The target is the organic solvent tolerance-like N-terminal domain-containing protein from a Spirochaetales bacterium.

Target sequence: MWWRRSELLSICLLALLVSGIPRSSHADVFKFSGDQVNTTLAKGKERTILRGNAVIQSDNTRITAKEIEIYGKEFQFARCSGEVTAWESEKKILITCETLTYDRVEKVIVASGNAYMEDRKNEMIVRGERLENRDKEDLTIIQIGVRILKKDLSARAEYVRYKRDTDILELSGLPQVFWKKDQYRAARIIMNLKTDEITLAGDVEGSIVSKPEKKTDGD

Starting nanobody binder, numbered sequentially: QVQLQESGGGLVQAGGSLRLSCAKSGRGSNIIIMGWFRQAPGKEREFVAAITRGDLFINYADSVKGRFTILRDKGMNTAYLQMNSLEPEDTAVYYCAAIRDFEFSLGTADFWGQGTQVTVSS

Predicted complex (target, then binder):
């Protein structure tokens, strides 16, 4: 009788030992594929070129393009070209562009050539010629011909700093905001995307666009 | 050069349904919005529906809300317009439209299809 209790304790300890060693699935698994793959495995010259339906996946970031070159120590770097799409699944950010560089260790994306971003968290579209996303800093920088579209709000600027951890957009370089048909201009415009508050600083100008009163003419 | 080709138009009785398709072909396009416009005889072309590349924004004209649904494939190579509860006032030539960048101009597009006729009989 006490012999069976001893074996039950042993079984429980064995079960706890087996279940007590979790296998982490968060290891940084890097995956890649393409229609044609050319690989150089020479030490210090490791390089892989993916051509046609090229795909790379690192942690929460998936990138597709016509061509991807991966290189550097442990394939840290990628150079992507042709119909580039990057999806970051945790932050729910879509980026598209003509060319993209990716550092999967520092978690930096630089998108160039008609860069386009959908931020699903803030229900916002941003576009410009260059977009840099620094994931470790929760920082996105958009430059050159920047346009921002959000419900009832659009903006133009030449330089935008977006802090995703604080939900603040800072616009400079001739910034202009159109909100509910009203127009605002200033040296600097700050938008809080959480509260929908807009702060204008320096040389502030605004106009309210009245509807042209349509005459009832005999229609 | 981007080329758009509509299909799926035709004759349908009031209350019926049609599904339009728009196939995009050509290369070098940075299409961020696909949409549908229509033009009835003697009227100006009017907006019907639009969808963004990632489907973040989907917009409809008030006259079609609840009856029409815009869809697209993941590659933005095909857009669809599901038209339900059709009314005679929906009779028009339906045009596929695409917008590539920098100008989210109201009522304009960078590329247009040749159009497909939709006729709704009483």
């Amino acid at each position: 009788m006490w012999w069976r209790r001893s074996e039950l304790l042993s079984i429980c300890l064995l079960a706890l030992l087996v279940s007590g060693i979790p296998r982490s699935s968060h290891a940084d698994v890097f995956k890649f594929s393409g229609d044609q793959v050319n690989t150089t495995l020479a030490k210090g010259k490791e390089r892989t070129i993916l051509r046609g339906n090229a795909v790379i996946q690192s942690d929460n970031t998936r990138i597709t393009a016509k061509e991807i070159e991966i290189y550097g120590k442990e394939f840290q770097f990628a150079r992507c070209s042709g119909e580039v799409t990057a999806w970051e699944s945790e932050k729910k950010i879509l980026i598209t562009c003509e060319t993209l560089t990716y550092d999967r260790v520092e978690k930096v994306i630089v998108a160039s050539g008609n860069a386009y971003m959908e931020d699903r968290k803030n229900e916002m579209i941003v576009r410009g010629e260059r977009l840099e996303n620094r994931d470790k800093e929760d920082l996105t920088i958009i430059q050159i011909g920047v346009r921002i579209l959000k419900k009832d709000l659009s903006a133009r600027a030449e330089y935008v700093r977006y802090k995703r951890d604080t939900d603040i957009l800072e616009l400079s370089g001739l910034p202009q905001v159109f909100w509910k048909k009203d127009q605002y201009r200033a040296a600097r415009i700050i938008m809080n995307l959480k509260t929908d508050e807009i702060t204008l600083a320096g040389d502030v100008e605004g106009s309210i666009v009245s509807k042209p009163e349509k005459k009832t003419d005999g229609d | 050069q981007v080329q758009l080709q509509e299909s799926g138009g035709g004759l349908v009785q009031a209350g019926g349904s049609l599904r339009l398709s728009c196939a995009k072909s050509g290369r070098g396009s940075n299409i961020i919005i696909m949409g549908w416009f229509r033009q009835a005889p003697g009227k100006e072309r009017e907006f019907v529906a639009a969808i963004t590349r990632g489907d973040l924004f989907i917009n409809y004209a008030d006259s079609v809300k609840g009856r029409f649904t815009i869809l697209r494939d993941k590659g933005m190579n095909t857009a669809y317009l599901q038209m339900n509860s059709l009314e005679p006032e929906d009779t028009a030539v339906y045009y596929c439209a695409a917008i590539r960048d920098f100008e989210f101009s109201l009522g304009t597009a960078d590329f247009w299809g040749q159009g497909t006729q939709v006729t709704v009989s009483s």

All structures and binding outcomes here are computed, not measured.

## Step 1: Positions 30 and 101

The binder's Asn30 rests against target Asn114, and its Asp101 grazes target Arg127. With lysine in place of Asn30 and glycine in place of Asp101, does it attach better?

Yes, it is predicted to. Lys30 still meets Asn114 and Gly101 has no steady partner, so the contacts don't explain the gain. This design becomes the baseline, the best so far, on which the next step builds.

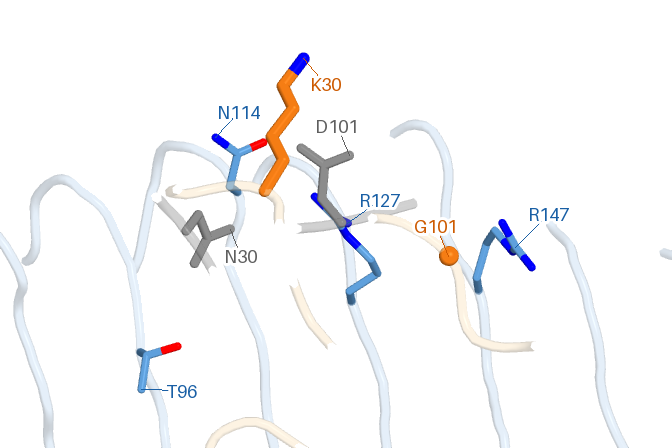
Lysine in place of Asn30 and glycine in place of Asp101, with old side chains gray, new ones orange, and target residues, including Asn114 and Arg127, blue. Only one of the repeated predictions is pictured each time, with dashes for its possible hydrogen bonds; the description keeps to bonds found in a majority of the models.

## Step 2: Positions 55 and 56

Binder Asp55 forms a salt bridge with target Arg120 but sits near the like-charged Glu118. Binder Leu56 lies against both, plus target Glu123, Met124 and Ile125. Gain, loss or no change from glycine in place of Asp55 and lysine in place of Leu56?

A large predicted loss, with no reliable pose. Lysine's positive charge may sit badly beside Arg120. The baseline stays.

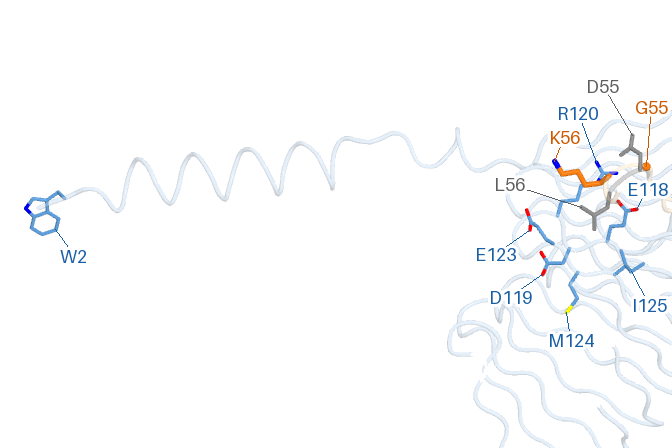
Glycine in place of Asp55 and lysine in place of Leu56, with target Glu118, Arg120 and Ile125.

## Step 3: Positions 29 and 53

Binder Ser29 brushes target Glu98 and Asn114, while binder Arg53 hydrogen-bonds to target Thr96 and leans on Tyr116. Would binding be better or worse with arginine in place of Ser29 and methionine in place of Arg53?

Far worse, the prediction says, and both are dropped. No convincing complex emerges to show which is responsible.

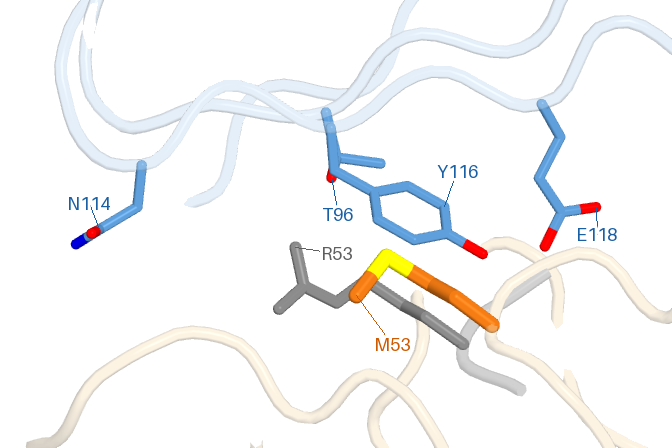
Methionine in place of Arg53, with target Thr96 and Tyr116.

## Step 4: Positions 32 and 56

Binder Ile32 touches target Tyr116 and Arg127, and binder Leu56 sits between target Glu118 and Ile125. Were the binder to carry leucine in place of Ile32 and phenylalanine in place of Leu56, how would it fare?

Likely far worse than the baseline, which stands. The modelled placement is uncertain. Both replacements remain hydrophobic, so shape may be the trouble.

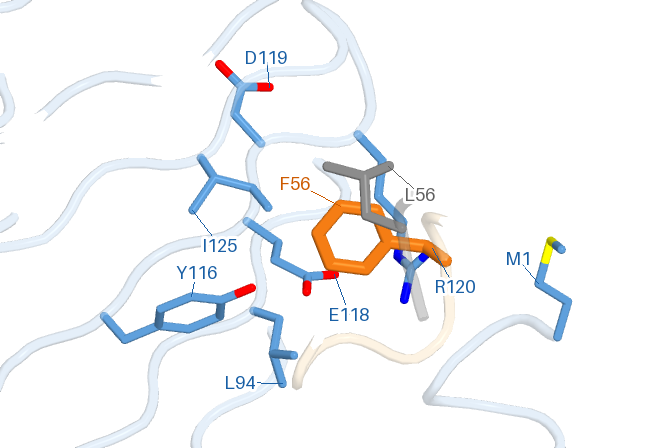
Phenylalanine in place of Leu56, overlaid on the earlier pose, with target Glu118, Arg120 and Ile125.

## Step 5: Positions 30, 52 and 55

Binder Lys30 touches target Asn114, Thr52 hydrogen-bonds to target Glu118, and Asp55 pairs with target Arg120. Is the combination of proline in place of Lys30, asparagine in place of Thr52 and glutamate in place of Asp55 enhancing, neutral or detrimental?

Strongly detrimental to predicted affinity, so none is kept. Proline could distort its loop, or asparagine could miss the bond to Glu118, but there is no dependable pose to check.

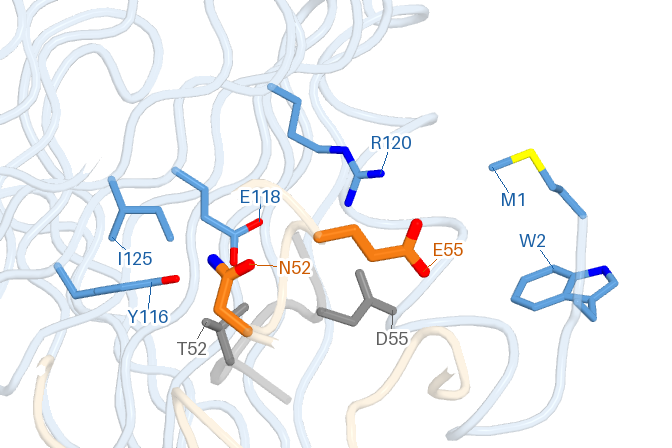
Asparagine in place of Thr52 and glutamate in place of Asp55, with target Glu118 and Arg120.

## Step 6: Positions 55 and 102

Binder Asp55 lies by target Glu118 and Arg120, and binder Phe102 covers target Ile125, Arg127, Arg147 and Leu149. Does the binder attach better with glycine in place of Asp55 and leucine in place of Phe102?

Yes, predicted binding improves, and both join the baseline. Gly55 skims Glu118, Leu102 rests on Arg127 and Leu149, and binder Met76 now reaches target Leu94. Relieving repulsion from Glu118 may outweigh the lost salt bridge, though leucine could also contribute.

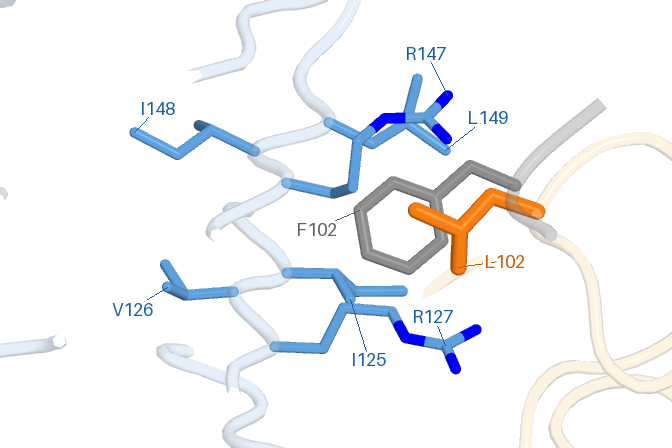
Leucine in place of Phe102, with target Ile125, Arg127, Arg147 and Leu149.

## Step 7: Position 56

Binder Leu56 still nestles against target Glu118, Arg120 and the stretch from Glu123 to Ile125. Gain, loss or no change from tryptophan in place of Leu56?

A large computed loss, leaving the baseline unchanged. The binder finds no settled position, perhaps because this version of the loop cannot accommodate the big ring.

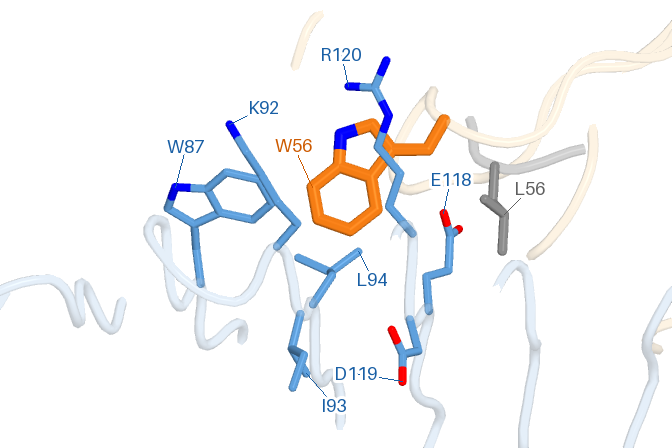
Tryptophan in place of Leu56, with target Trp87, Lys92 and Arg120.

## Step 8: Positions 53 and 57

Binder Arg53 contacts target Thr96 and Tyr116, and binder Phe57 contacts target Glu123, Ile125 and Leu149. Would binding be better or worse with isoleucine in place of Arg53 and tyrosine in place of Phe57?

Neither: it is predicted to be similar, so the baseline holds. Ile53 keeps Tyr116 but loses the hydrogen bond to Thr96, while Tyr57 gains one to the Glu123 backbone. Neither bond seems decisive.

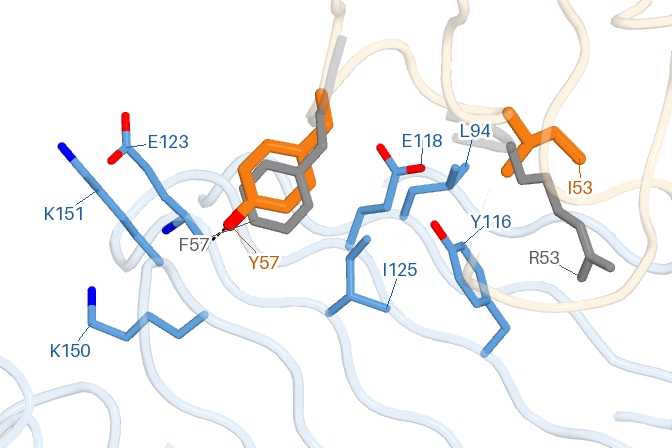
Isoleucine in place of Arg53 and tyrosine in place of Phe57, with target Tyr116, Glu123 and Ile125.

## Step 9: Position 57

Binder Phe57 has those same partners. How would the binder fare with only tyrosine in place of Phe57?

Likely on par with the baseline, which is retained. The modelled ring stays on target Ile125 and Leu149, and Tyr57 bonds to the target's Glu123 backbone. That bond may merely repay the cost of displacing water.

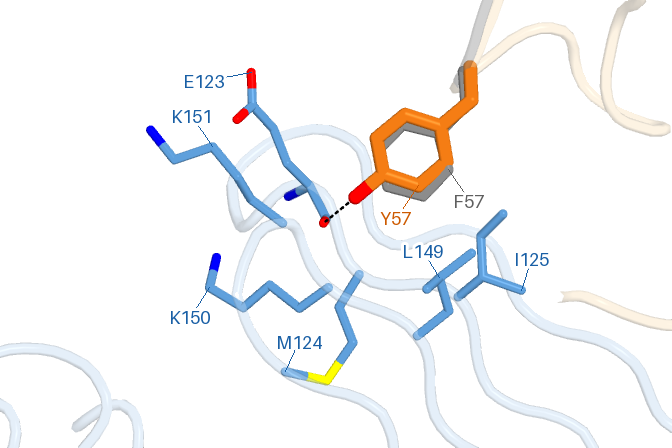
Tyrosine in place of Phe57, with target Glu123, Ile125 and Leu149.

## Step 10: Positions 53, 56 and 101

Binder Arg53 bonds to target Thr96, Leu56 adjoins target Ile125, and Gly101 just reaches target Arg127. Are isoleucine in place of Arg53, tryptophan in place of Leu56 and aspartate in place of Gly101 together enhancing, neutral or detrimental?

Neutral in the prediction, and not adopted. The pose shifts: Trp56 meets a target patch including Trp87, Lys92 and Ile93, Ile53 touches target Tyr116, and Asp101 forms a salt bridge with Arg127. Contacts lost by binder Lys30, Thr52 and Gly54 may offset these. Tryptophan's fit apparently depends on the residues around it.

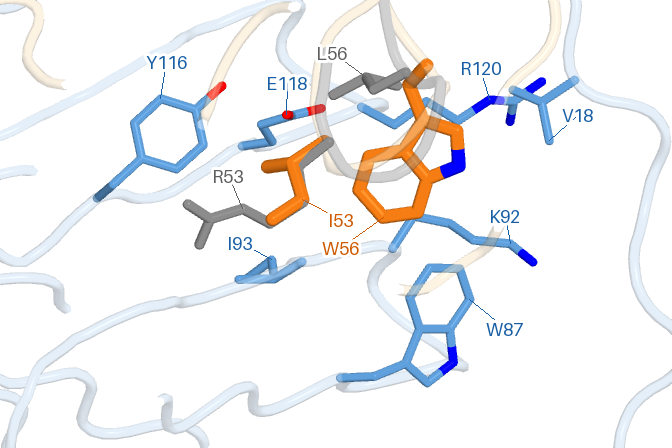
Tryptophan in place of Leu56 and isoleucine in place of Arg53, with target Trp87 and Tyr116 and the old binder overlaid on the new pose.

## Step 11: Positions 32, 54 and 56

Binder Ile32 touches target Tyr116. The binder's Gly54 backbone bonds to target Glu118 and Arg120, which its Leu56 also contacts. Does it attach better with methionine in place of Ile32, tyrosine in place of Gly54 and aspartate in place of Leu56?

No, it is predicted to attach far less well, and all three are discarded. No clear pose emerges, but tyrosine may crowd the loop and aspartate may repel Glu118.

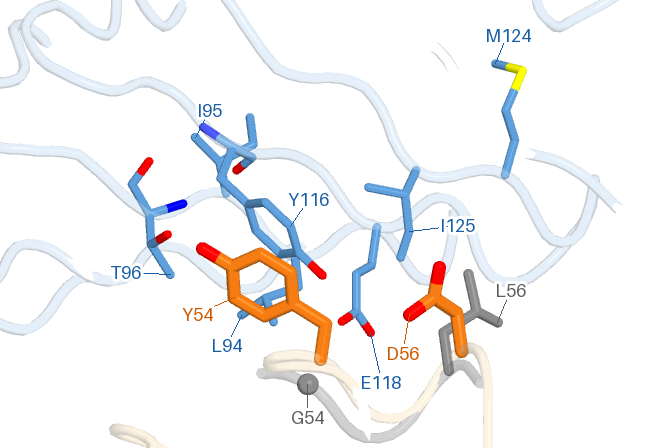
Tyrosine in place of Gly54 and aspartate in place of Leu56, overlaid on the earlier pose, with target Leu94, Glu118 and Ile125.

## Step 12: Position 30

Binder Lys30 lies along target Asn114. Gain, loss or no change from glycine in place of Lys30?

No real change is predicted, and lysine stays. Gly30 hardly reaches Asn114, and binder Leu102 slips off target Arg127, suggesting that neither contact is essential here.

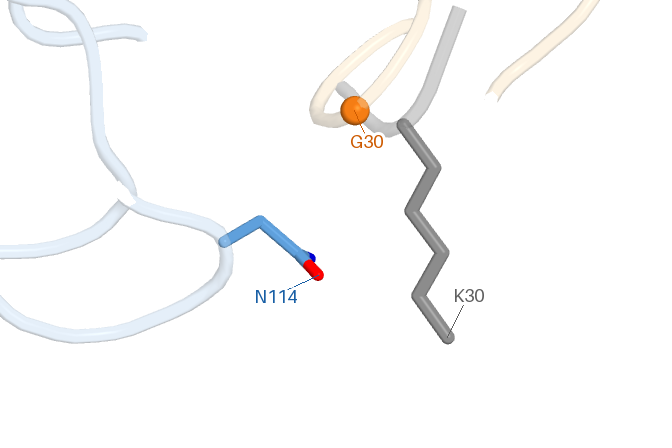
Glycine in place of Lys30, with target Asn114.

## Step 13: Positions 52, 56 and 57

Binder Thr52, Leu56 and Phe57 all touch target Ile125, and the first two hydrogen-bond to target Glu118. Would binding be better or worse with serine in place of Thr52, tryptophan in place of Leu56 and tyrosine in place of Phe57?

Better, by prediction, and all three enter the baseline. Ser52 keeps the Glu118 bond, Trp56 spreads over target Trp87, Lys92, Ile93 and Glu118 through Arg120, and Tyr57 lies on target Ile125, Leu149 and Lys150. Binder Leu102 gains target Tyr116, while Arg53 leaves target Thr96. The smaller serine may let the loop seat tryptophan, though no step tests serine alone.

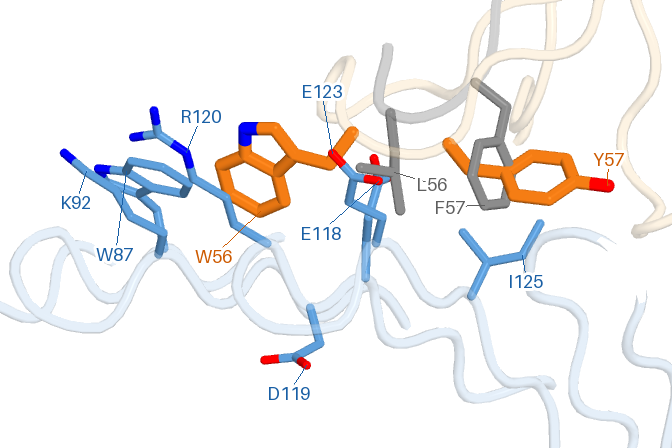
Tryptophan in place of Leu56 and tyrosine in place of Phe57, with target Trp87, Lys92, Glu118 and Ile125.

## Step 14: Positions 55 and 102

The binder's Gly55 backbone bonds to target Glu118, and its Leu102 sits among target Tyr116, Ile125, Arg127, Arg147 and Leu149. How would it fare with arginine in place of Gly55 and phenylalanine in place of Leu102?

Likely far worse, with no trustworthy computed pose, so the baseline remains. Earlier designs tolerate Phe102, which casts suspicion on arginine's bulk, or its charge near target Arg120.

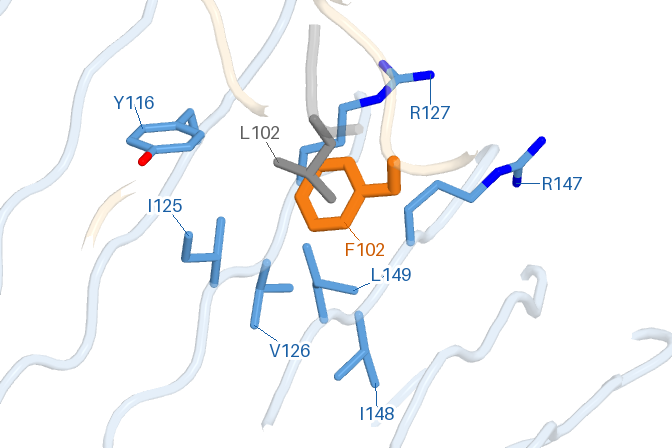
Phenylalanine in place of Leu102, with target Tyr116, Arg127 and Leu149.

## Step 15: Positions 29 and 57

Binder Ser29 now hydrogen-bonds to target Glu83, and binder Tyr57 covers target Ile125, Leu149 and Lys150. Are leucine in place of Ser29 and lysine in place of Tyr57 enhancing, neutral or detrimental?

Severely detrimental to expected binding, and neither is carried forward. The pose is unresolved, but leucine cannot make serine's side-chain bond, and lysine probably suits a greasy patch beside Lys150 poorly.

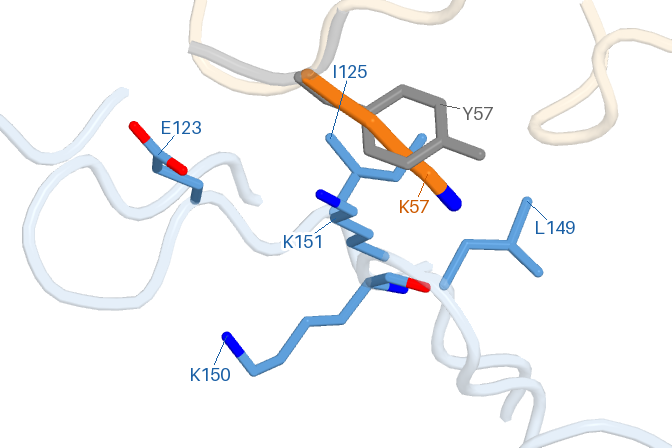
Lysine in place of Tyr57, overlaid on the earlier pose, with target Ile125, Leu149 and Lys150.

## Step 16: Positions 29, 54 and 101

Binder Ser29 bonds to target Glu83, Gly54 bonds to target Glu118, and Gly101 grazes target Arg127. Does the binder attach better with tyrosine in place of Ser29, aspartate in place of Gly54 and glutamate in place of Gly101?

No, predicted attachment is much weaker, and the baseline stands. An acid beside Glu118 is a plausible cause, though no firm pose confirms it.

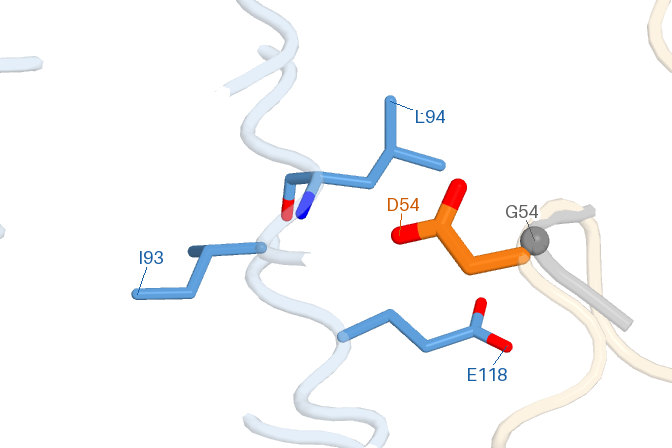
Aspartate in place of Gly54, overlaid on the earlier pose, with target Ile93, Leu94 and Glu118.

## Step 17: Position 53

Binder Arg53 now bonds to target Thr85 and leans on Leu94. Gain, loss or no change from isoleucine in place of Arg53?

A predicted gain, and it is kept. Ile53 settles on target Tyr116, binder Lys30 takes over the bond to Thr85, and the binder's Gly101 backbone bonds to target Arg127. Designs with isoleucine only match the baseline in steps 8 and 10, so its benefit may depend on the remodelled loop.

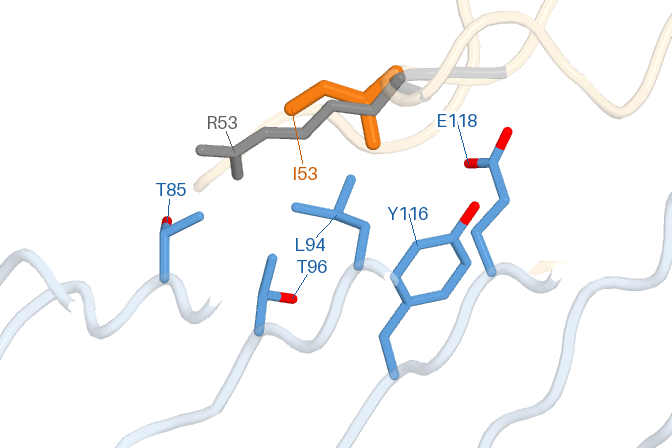
Isoleucine in place of Arg53, with target Thr85, Leu94 and Tyr116.

## What this target wants

Step 17 gives the best design, with a confidently modelled interface and far better predicted binding than the start: QVQLQESGGGLVQAGGSLRLSCAKSGRGSKIIIMGWFRQAPGKEREFVAAISIGGWYINYADSVKGRFTILRDKGMNTAYLQMNSLEPEDTAVYYCAAIRGLEFSLGTADFWGQGTQVTVSS

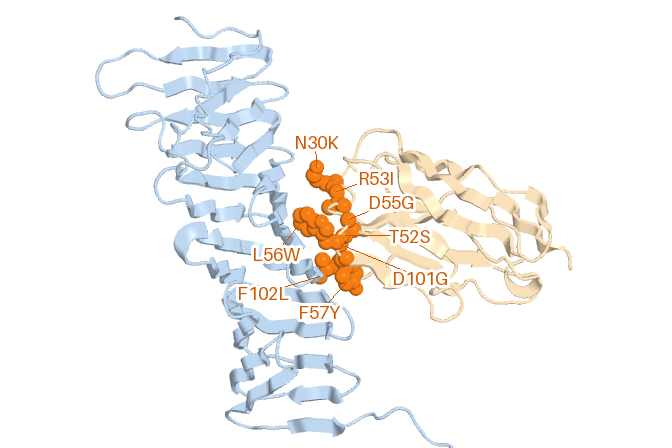
The final complex, with the target pale blue, the binder pale orange and side chains that differ from the start as orange spheres.

The predictions favor a binder whose CDR2 loop surrounds target Glu118 with hydrogen bonds, from a small hydroxyl-bearing residue at 52 and the backbones of Gly54, Gly55 and Trp56. Hydrophobic side chains flank this center: Ile32 and Ile53 on target Tyr116, and an aromatic ring at 57 on target Ile125 and Leu149. Tryptophan at 56 reaches target Trp87, but is favored only alongside neighboring replacements.

In CDR3, the favored design sets a hydrophobic Leu102 among target Tyr116, Ile125 and Leu149, bonds the backbone at 100 and 101 to target Arg127, and pairs an acidic Glu103 with target Arg147.

The predictions argue against larger residues at binder position 54, arginine or glutamate at 55, and charges at 56 or 57. Each of these appears only together with other replacements, so the warnings remain inferences.